The target is the bacterial RNA-binding protein KhpA.

Target sequence: MQAFLEYVVKGLVHHPEAITITPVEREGTTIYELRLHPEDVGKVIGRQGMTINAIRSLLVAGSAKKGLRCSLEIVEDKPAR

Starting minibinder sequence: SRETERKLKDVVKNYIAAVEDIGVEISDEARSVIMNLYKAALKGKKSFLKKKAEVLKKLKPSYAALILVLIVQLQEVLDQ

Every structure and every effect on binding described here is a computed prediction, not a measurement.

## Step 1: L68I and E76R

Both substitutions lie in binder helix 4, where Leu68 rests on target Met50 and Ala54, and Glu76 forms a salt bridge with target Lys43. The modelled interface improves greatly, and this becomes the best design so far.

Ile68 keeps the same partners. Arg76 gives up the salt bridge, lies against target Leu12 and Val13, and hydrogen-bonds to the Val13 backbone. A long side chain ending in hydrogen-bond donors probably suits this site better than an acid, though Ile68 may also contribute.

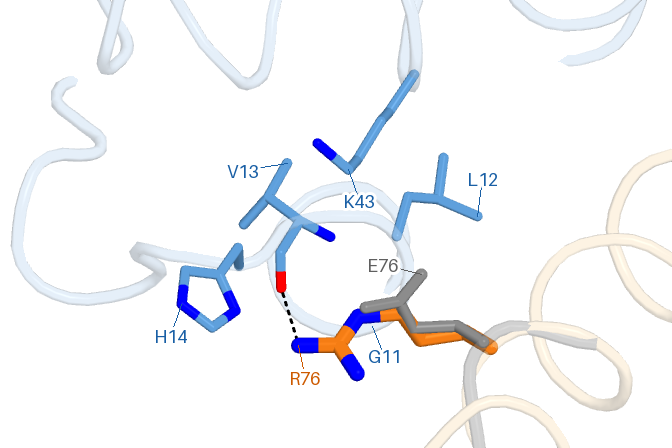
E76R, with the old side chain in gray, the new one in orange, and target residues including Leu12, Val13 and Lys43 in blue. Each close-up shows one of several predicted models, with close polar atoms joined by dashes; a bond that most other predictions lack is treated as absent in the text.

## Step 2: V11L and A65W

Binder Val11, in helix 1, makes a backbone hydrogen bond to target Tyr7, while Ala65, in helix 4, sits against target Ala54 and Leu58. Enlarging both is predicted to be strongly deleterious.

Leu11 preserves the bond. Trp65 gains a hydrogen bond to target Ser57 but leaves Leu58, and binder Ala18 loses target Phe4. The indole may be too bulky to let the helices lie close together.

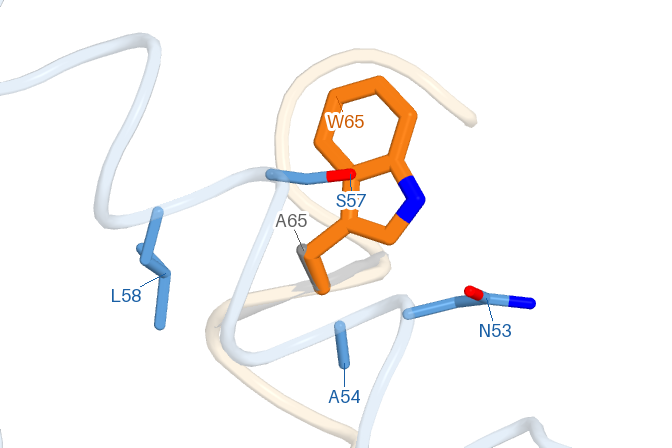
A65W beside target Ala54, Ser57 and Leu58.

## Step 3: V11F, G23E and V24Q

Binder Val11, bonded to target Tyr7, changes along with two loop residues: Gly23, which grazes target Lys65, and Val24, which leans on target Ala61. The modelled interface deteriorates.

Phe11 adds packing against Tyr7, and Glu23 engages target Lys65 and Lys66, but Gln24 makes only glancing contacts. Trading the nonpolar cover over Ala61 for a polar amide may outweigh those gains.

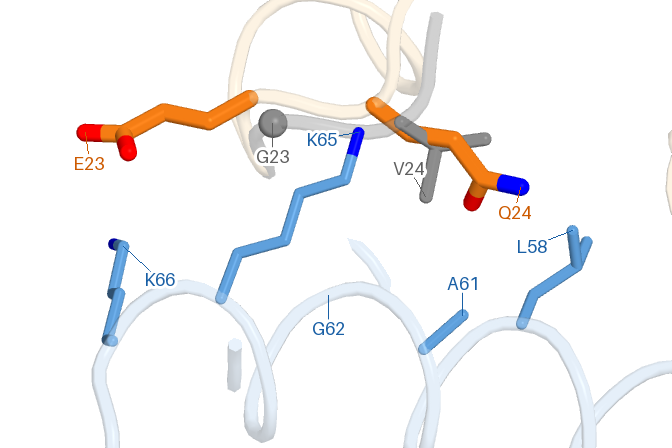
V24Q and G23E near target Ala61, Lys65 and Lys66.

## Step 4: V24P, L74I and R76E

Binder Val24 touches target Ala61, Leu74 in helix 4 has no stable partner on the target, and Arg76 holds target Leu12 and Val13. Together, the substitutions are predicted to be highly deleterious.

Pro24 still meets Ala61, and Ile74 stays out of contact. Glu76 recovers the salt bridge to target Lys43 at the expense of arginine's packing and backbone hydrogen bond. In light of step 1, this reversal is probably a major cost.

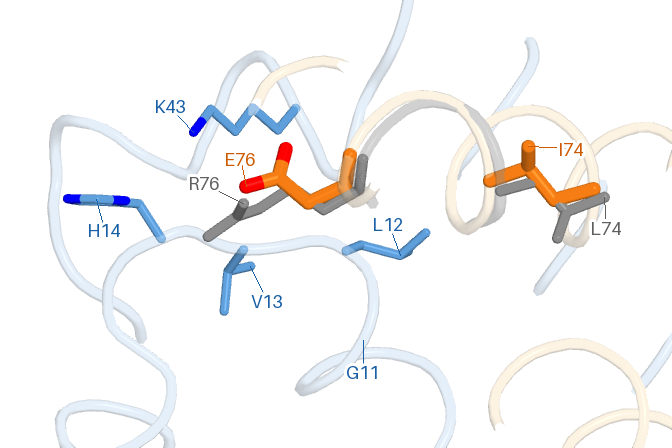
R76E and L74I with target Leu12, Val13 and Lys43.

## Step 5: Y15I and A65V

Tyr15 of binder helix 1 lies against target Tyr7, and binder Ala65 against target Ala54 and Leu58. With both replaced, the modelled interface deteriorates sharply.

Ile15 retains Tyr7 and Val65 additionally reaches target Ile55, but binder Ile68 comes away from target Met50 and Ala54. The branched valine may shift the seating of helix 4, although losing the aromatic ring at 15 could matter too.

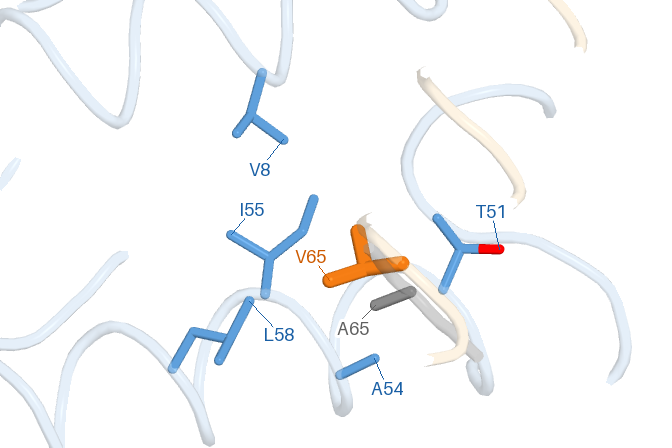
A65V near target Ala54, Ile55 and Leu58, with the old binder laid onto the new pose.

## Step 6: E25D and A65E

Glu25 in the binder loop only brushes target Lys65, while Ala65 contacts target Ala54 and Leu58. This pair is predicted to be deleterious.

Asp25 forms a salt bridge with Lys65, and Glu65 exchanges Leu58 for target Ser57. Placing a charge beside a largely nonpolar patch plausibly costs more than the new salt bridge returns.

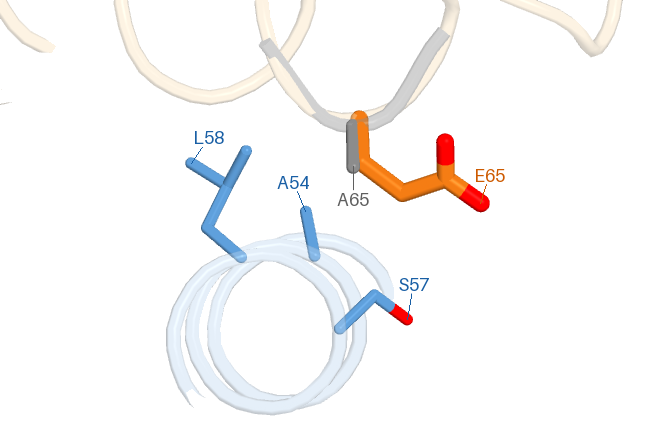
A65E facing target Ala54, Ser57 and Leu58.

## Step 7: I22V, G23Y and V72L

Ile22, at the end of binder helix 1, nestles among target Met1, Phe4 and Gly62. Binder Gly23 skims target Lys65, and Val72 in helix 4 touches target Leu12. The combination is predicted to be severely deleterious.

The binder can no longer be placed on the target with confidence, so there are no reliable contacts to explain the loss or single out a substitution.

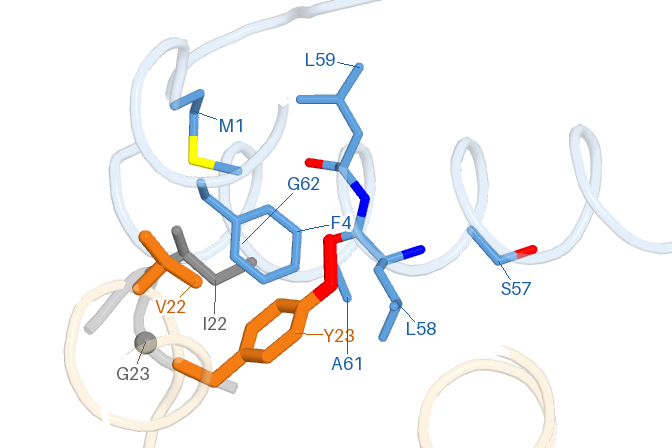
I22V and G23Y with target Met1, Phe4, Leu58 and Gly62.

## Step 8: K9E and V24P

Lys9 in binder helix 1 makes no lasting target contact, and loop residue Val24 rests on target Ala61. Here the modelled interface deteriorates.

Glu9 likewise finds no partner, while Pro24 touches target Ala61 and Gly62. The contacts do not explain the result; proline's restricted backbone or the charge reversal could be responsible.

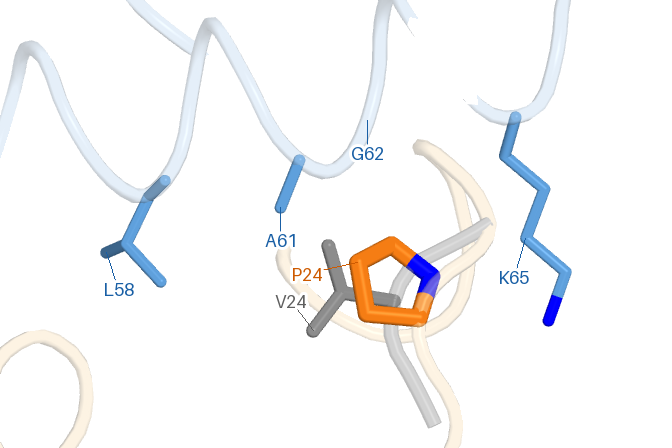
V24P next to target Ala61 and Gly62.

## Step 9: A65P and Q73L

In binder helix 4, Ala65 meets target Ala54 and Leu58, and Gln73 hydrogen-bonds to the backbone of target Val8. The substitutions are predicted to be strongly beneficial, and both join those of step 1 in the best design so far.

Leu73 trades the hydrogen bond for packing against target Gly11 and Leu12. Glycine has no side chain, so it probably leaves a shallow hollow that leucine can fill. Pro65 keeps alanine's partners and adds target Ser57, and binder Val69 now reaches Val8. This step alone cannot divide the credit.

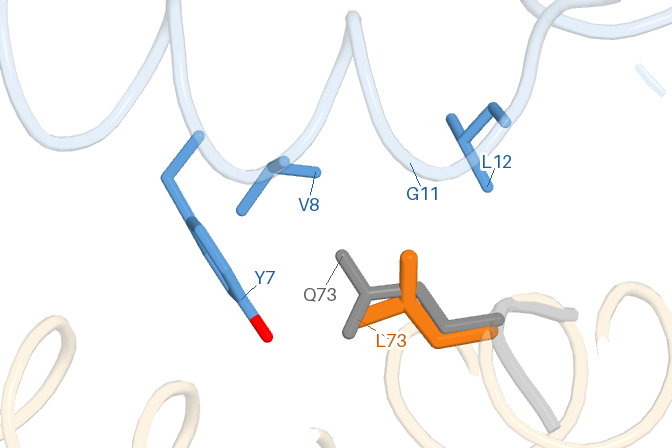
Q73L among target Val8, Gly11 and Leu12.

## Step 10: I22D and V69L

Binder Ile22 contacts target Met1, Phe4 and Gly62, while Val69 in helix 4 sits among target Val8, Ala54, Ile55 and Leu58. A large deterioration of the modelled interface follows.

Asp22 loses Gly62, and Leu69 keeps only Val8 and Ile55. A carboxylate pressed against methionine and phenylalanine is a likely liability, since it sheds water without gaining a polar partner.

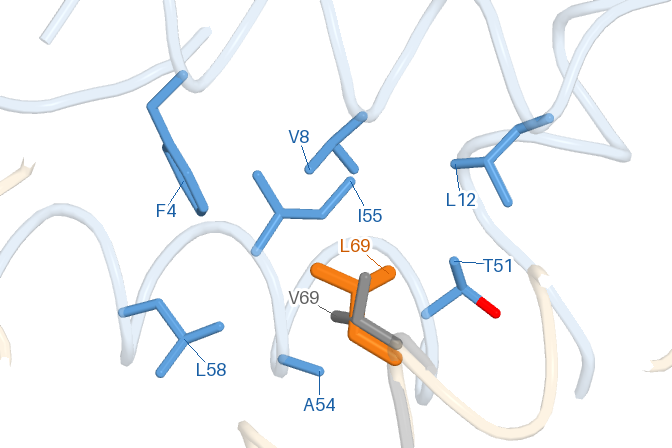
V69L with target Val8, Ala54, Ile55 and Leu58.

## Step 11: N14E and I22F

Both sites are in binder helix 1, with Asn14 against target Tyr7 and Ile22 against target Met1, Phe4 and Gly62. The predicted effect is deleterious.

Glu14 stays on Tyr7, and Phe22 extends to target Leu58 and Leu59. However, binder Tyr15 loses target Val8, and binder Asp21 loses its backbone hydrogen bond to target Lys66. The larger ring may nudge helix 1 out of place.

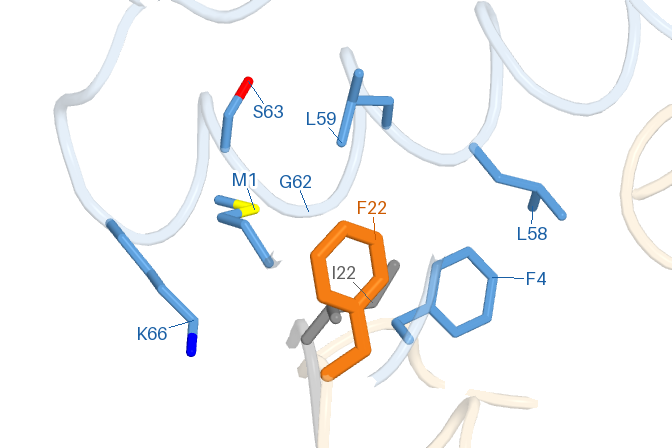
I22F amid target Met1, Phe4, Leu58, Leu59 and Gly62.

## Step 12: D21I, I22M and G23S

These substitutions span the junction of binder helix 1 and the loop. Asp21 has a backbone hydrogen bond to target Lys66, Ile22 touches target Met1, Phe4 and Gly62, and Gly23 grazes target Lys65 and Lys66. The modelled interface deteriorates.

Ile21 lacks the bond, Met22 swaps Gly62 for target Leu58, and Ser23 adds nothing firm. Flexible methionine may fit less snugly than isoleucine, but its effect is not isolated.

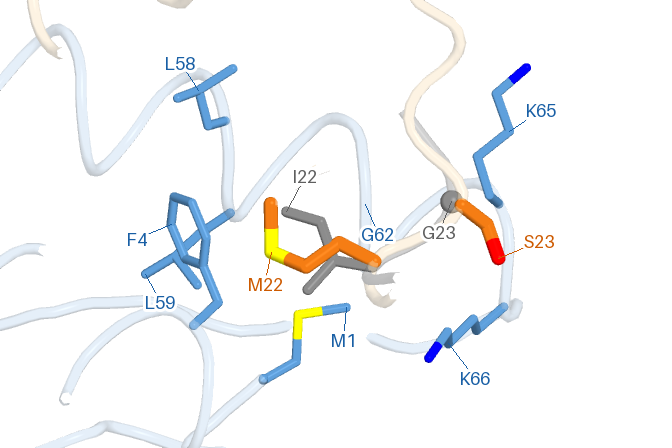
I22M and G23S near target Met1, Phe4, Leu58, Lys65 and Lys66.

## Step 13: P65W and L73W

Binder Pro65 lies on target Ala54, Ser57 and Leu58, and Leu73 covers target Gly11 and Leu12. Tryptophan at both positions is predicted to be strongly deleterious.

Trp65 keeps the same partners, while Trp73 adds target Tyr7 and Val8 and a hydrogen bond to the Gly11 backbone. Binder Tyr15 meanwhile loses Tyr7 and Val8, suggesting that the ring at 73 competes with helix 1 for the same surface.

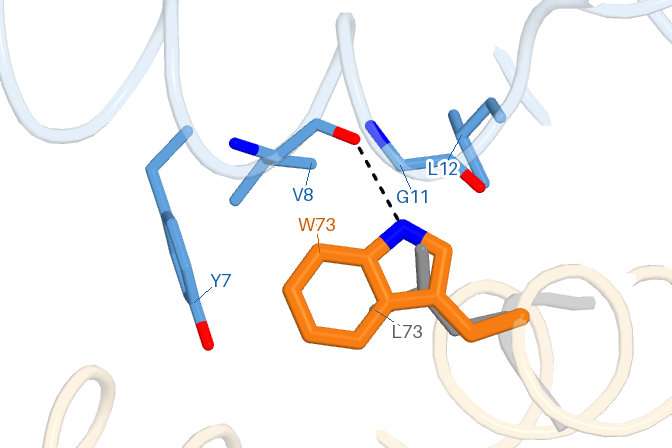
L73W against target Tyr7, Val8, Gly11 and Leu12.

## Step 14: I68E and L73F

Binder Ile68 touches target Ala54, and Leu73 sits over target Gly11 and Leu12. Replacing them makes the modelled interface deteriorate greatly.

Glu68 hardly reaches the target. Phe73 spreads onto target Tyr7 and Val8, while binder Tyr15 and Val69 both lose Val8. Aromatic crowding, as suspected in step 13, and the loss of nonpolar packing at 68 are both plausible causes.

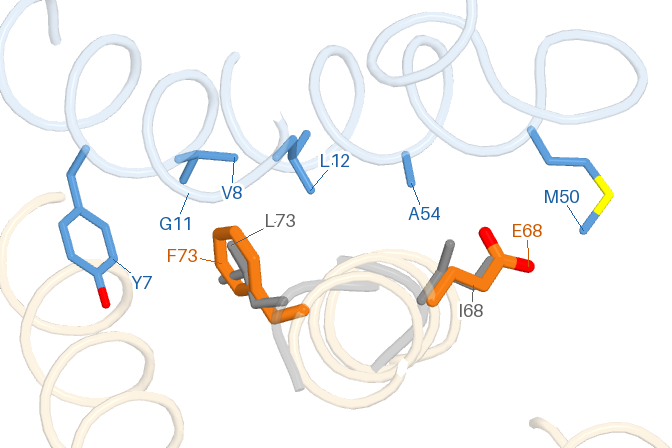
L73F and I68E with target Tyr7, Val8, Gly11, Leu12, Met50 and Ala54.

## Step 15: I22Y and V69I

Binder Ile22 fits against target Met1, Phe4 and Gly62, and Val69 against target Val8, Ala54, Ile55 and Leu58. The change is predicted to be highly deleterious.

Tyr22 adds a hydrogen bond to the backbone of target Leu59, but binder Asp21 loses its bond to target Lys66, and Ile69 loses Val8. The extra bulk at either site may disturb an already close fit.

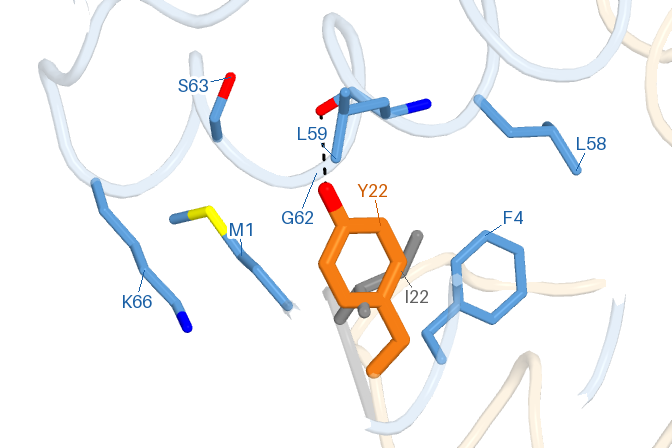
I22Y beside target Met1, Phe4, Leu59 and Gly62.

## Step 16: I22N and L66W

Binder Ile22, the partner of target Met1, Phe4 and Gly62, changes together with Leu66 of helix 4, which only brushes target Leu58. The modelled interface deteriorates steeply.

Trp66 settles onto Leu58, but Asn22 retains only Phe4. As with aspartate, a short polar side chain seems a poor match for this hydrophobic site.

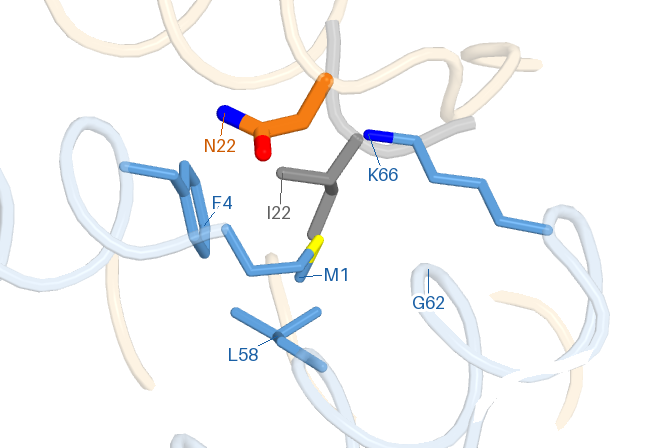
I22N near target Met1, Phe4 and Gly62.

## Step 17: A18F and V69L

Ala18 in binder helix 1 lightly touches target Phe4 and Tyr7, while Val69 contacts target Val8, Ala54, Ile55 and Leu58. The pair is predicted to be roughly neutral and is not carried forward.

Phe18 lies against target Ala3, Phe4 and Tyr7, and Leu69 again keeps only Val8 and Ile55. A gain may be cancelling a loss. Alternatively, Leu69 costs little, which would implicate Asp22 in step 10.

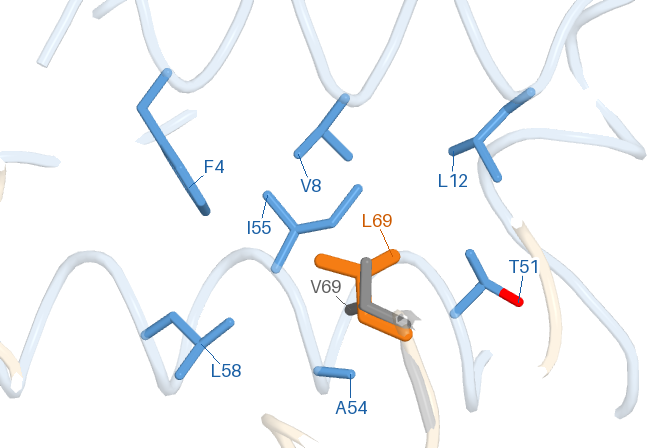
V69L shown with target Val8, Ala54, Ile55 and Leu58.

## Step 18: L66I, V72A and R76H

In binder helix 4, Leu66 grazes target Leu58, Val72 and Arg76 touch target Leu12, and Arg76 also bonds to the backbone of target Val13. The modelled interface improves, and all three substitutions enter the best design so far.

His76 rests against target Gly11, Leu12 and Val13 and hydrogen-bonds to the backbones of the latter two. Ile66 and Ala72 make only faint contacts. Histidine's close fit is a possible reason, perhaps helped by the room that Ala72 leaves one helical turn away.

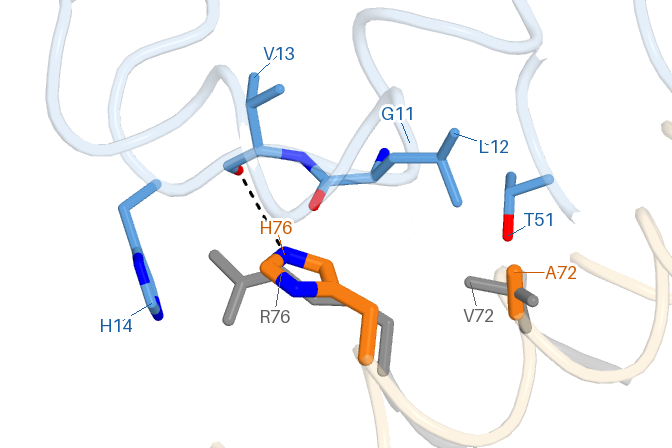
R76H and V72A with target Gly11, Leu12, Val13 and Thr51.

## Step 19: V24I, P65A and H76R

Binder Val24 touches target Ala61, Pro65 meets target Ala54, Ser57 and Leu58, and His76 holds target Gly11 through Val13. The predicted effect is about neutral, so the best design so far stands.

Ile24 adds target Leu58 and Gly62, Ala65 loses Ser57, and Arg76 contacts target Leu12 and His14, hydrogen-bonding to the latter. Unless Ile24 masks a loss, alanine at 65 and arginine at 76 appear to be workable alternatives.

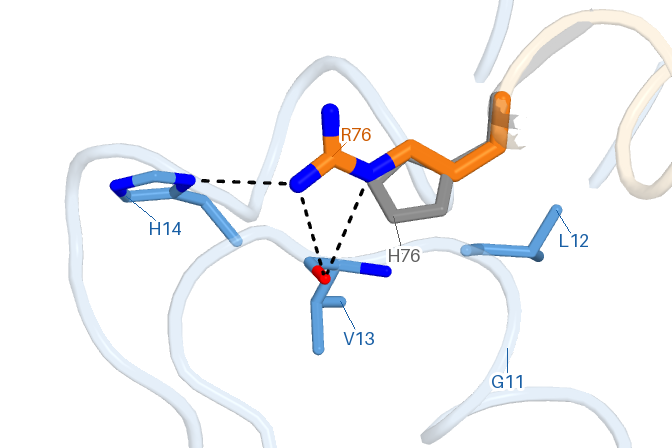
H76R alongside target Leu12, Val13 and His14.

## The best design overall

The design from step 18 ranks highest, with a confidently modelled interface that is greatly improved over the start. It carries A65P, L66I, L68I, V72A, Q73L and E76H.

Its sequence: SRETERKLKDVVKNYIAAVEDIGVEISDEARSVIMNLYKAALKGKKSFLKKKAEVLKKLKPSYAPIIIVLIALLQHVLDQ

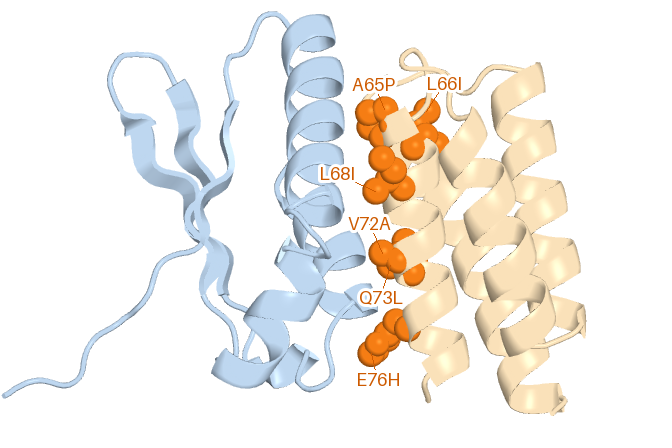
The whole complex, with the target in pale blue, the binder in pale orange, and side chains that differ from the start as orange spheres.

## What KhpA wants from a binder

The predictions favor a mostly nonpolar, closely fitted face built from binder helices 1 and 4. Because substitutions always come in groups, preferences at single positions are inferences.

On helix 4, the favored pattern is compact proline or alanine at 65, aliphatic residues at 68 and 69 around target Ala54, and leucine at 73 over target Gly11 and Leu12. Position 76 does best with histidine or arginine, which can both pack against the target and hydrogen-bond to its loop around Val13.

On helix 1, binder Val11, Asn14 and Tyr15 gather around target Tyr7, while binder Ala18 and Ile22 cover target Phe4. Every variant that replaces Ile22 fares worse. In the binder loop, valine or isoleucine at 24 suits target Ala61.

The predictions disfavor polar or aromatic residues at 22, proline or glutamine at 24, glutamate at 65, 68 or 76, valine or tryptophan at 65, and aromatic rings at 73. An added hydrogen bond or salt bridge is not expected to pay if it disturbs the neighboring hydrophobic packing.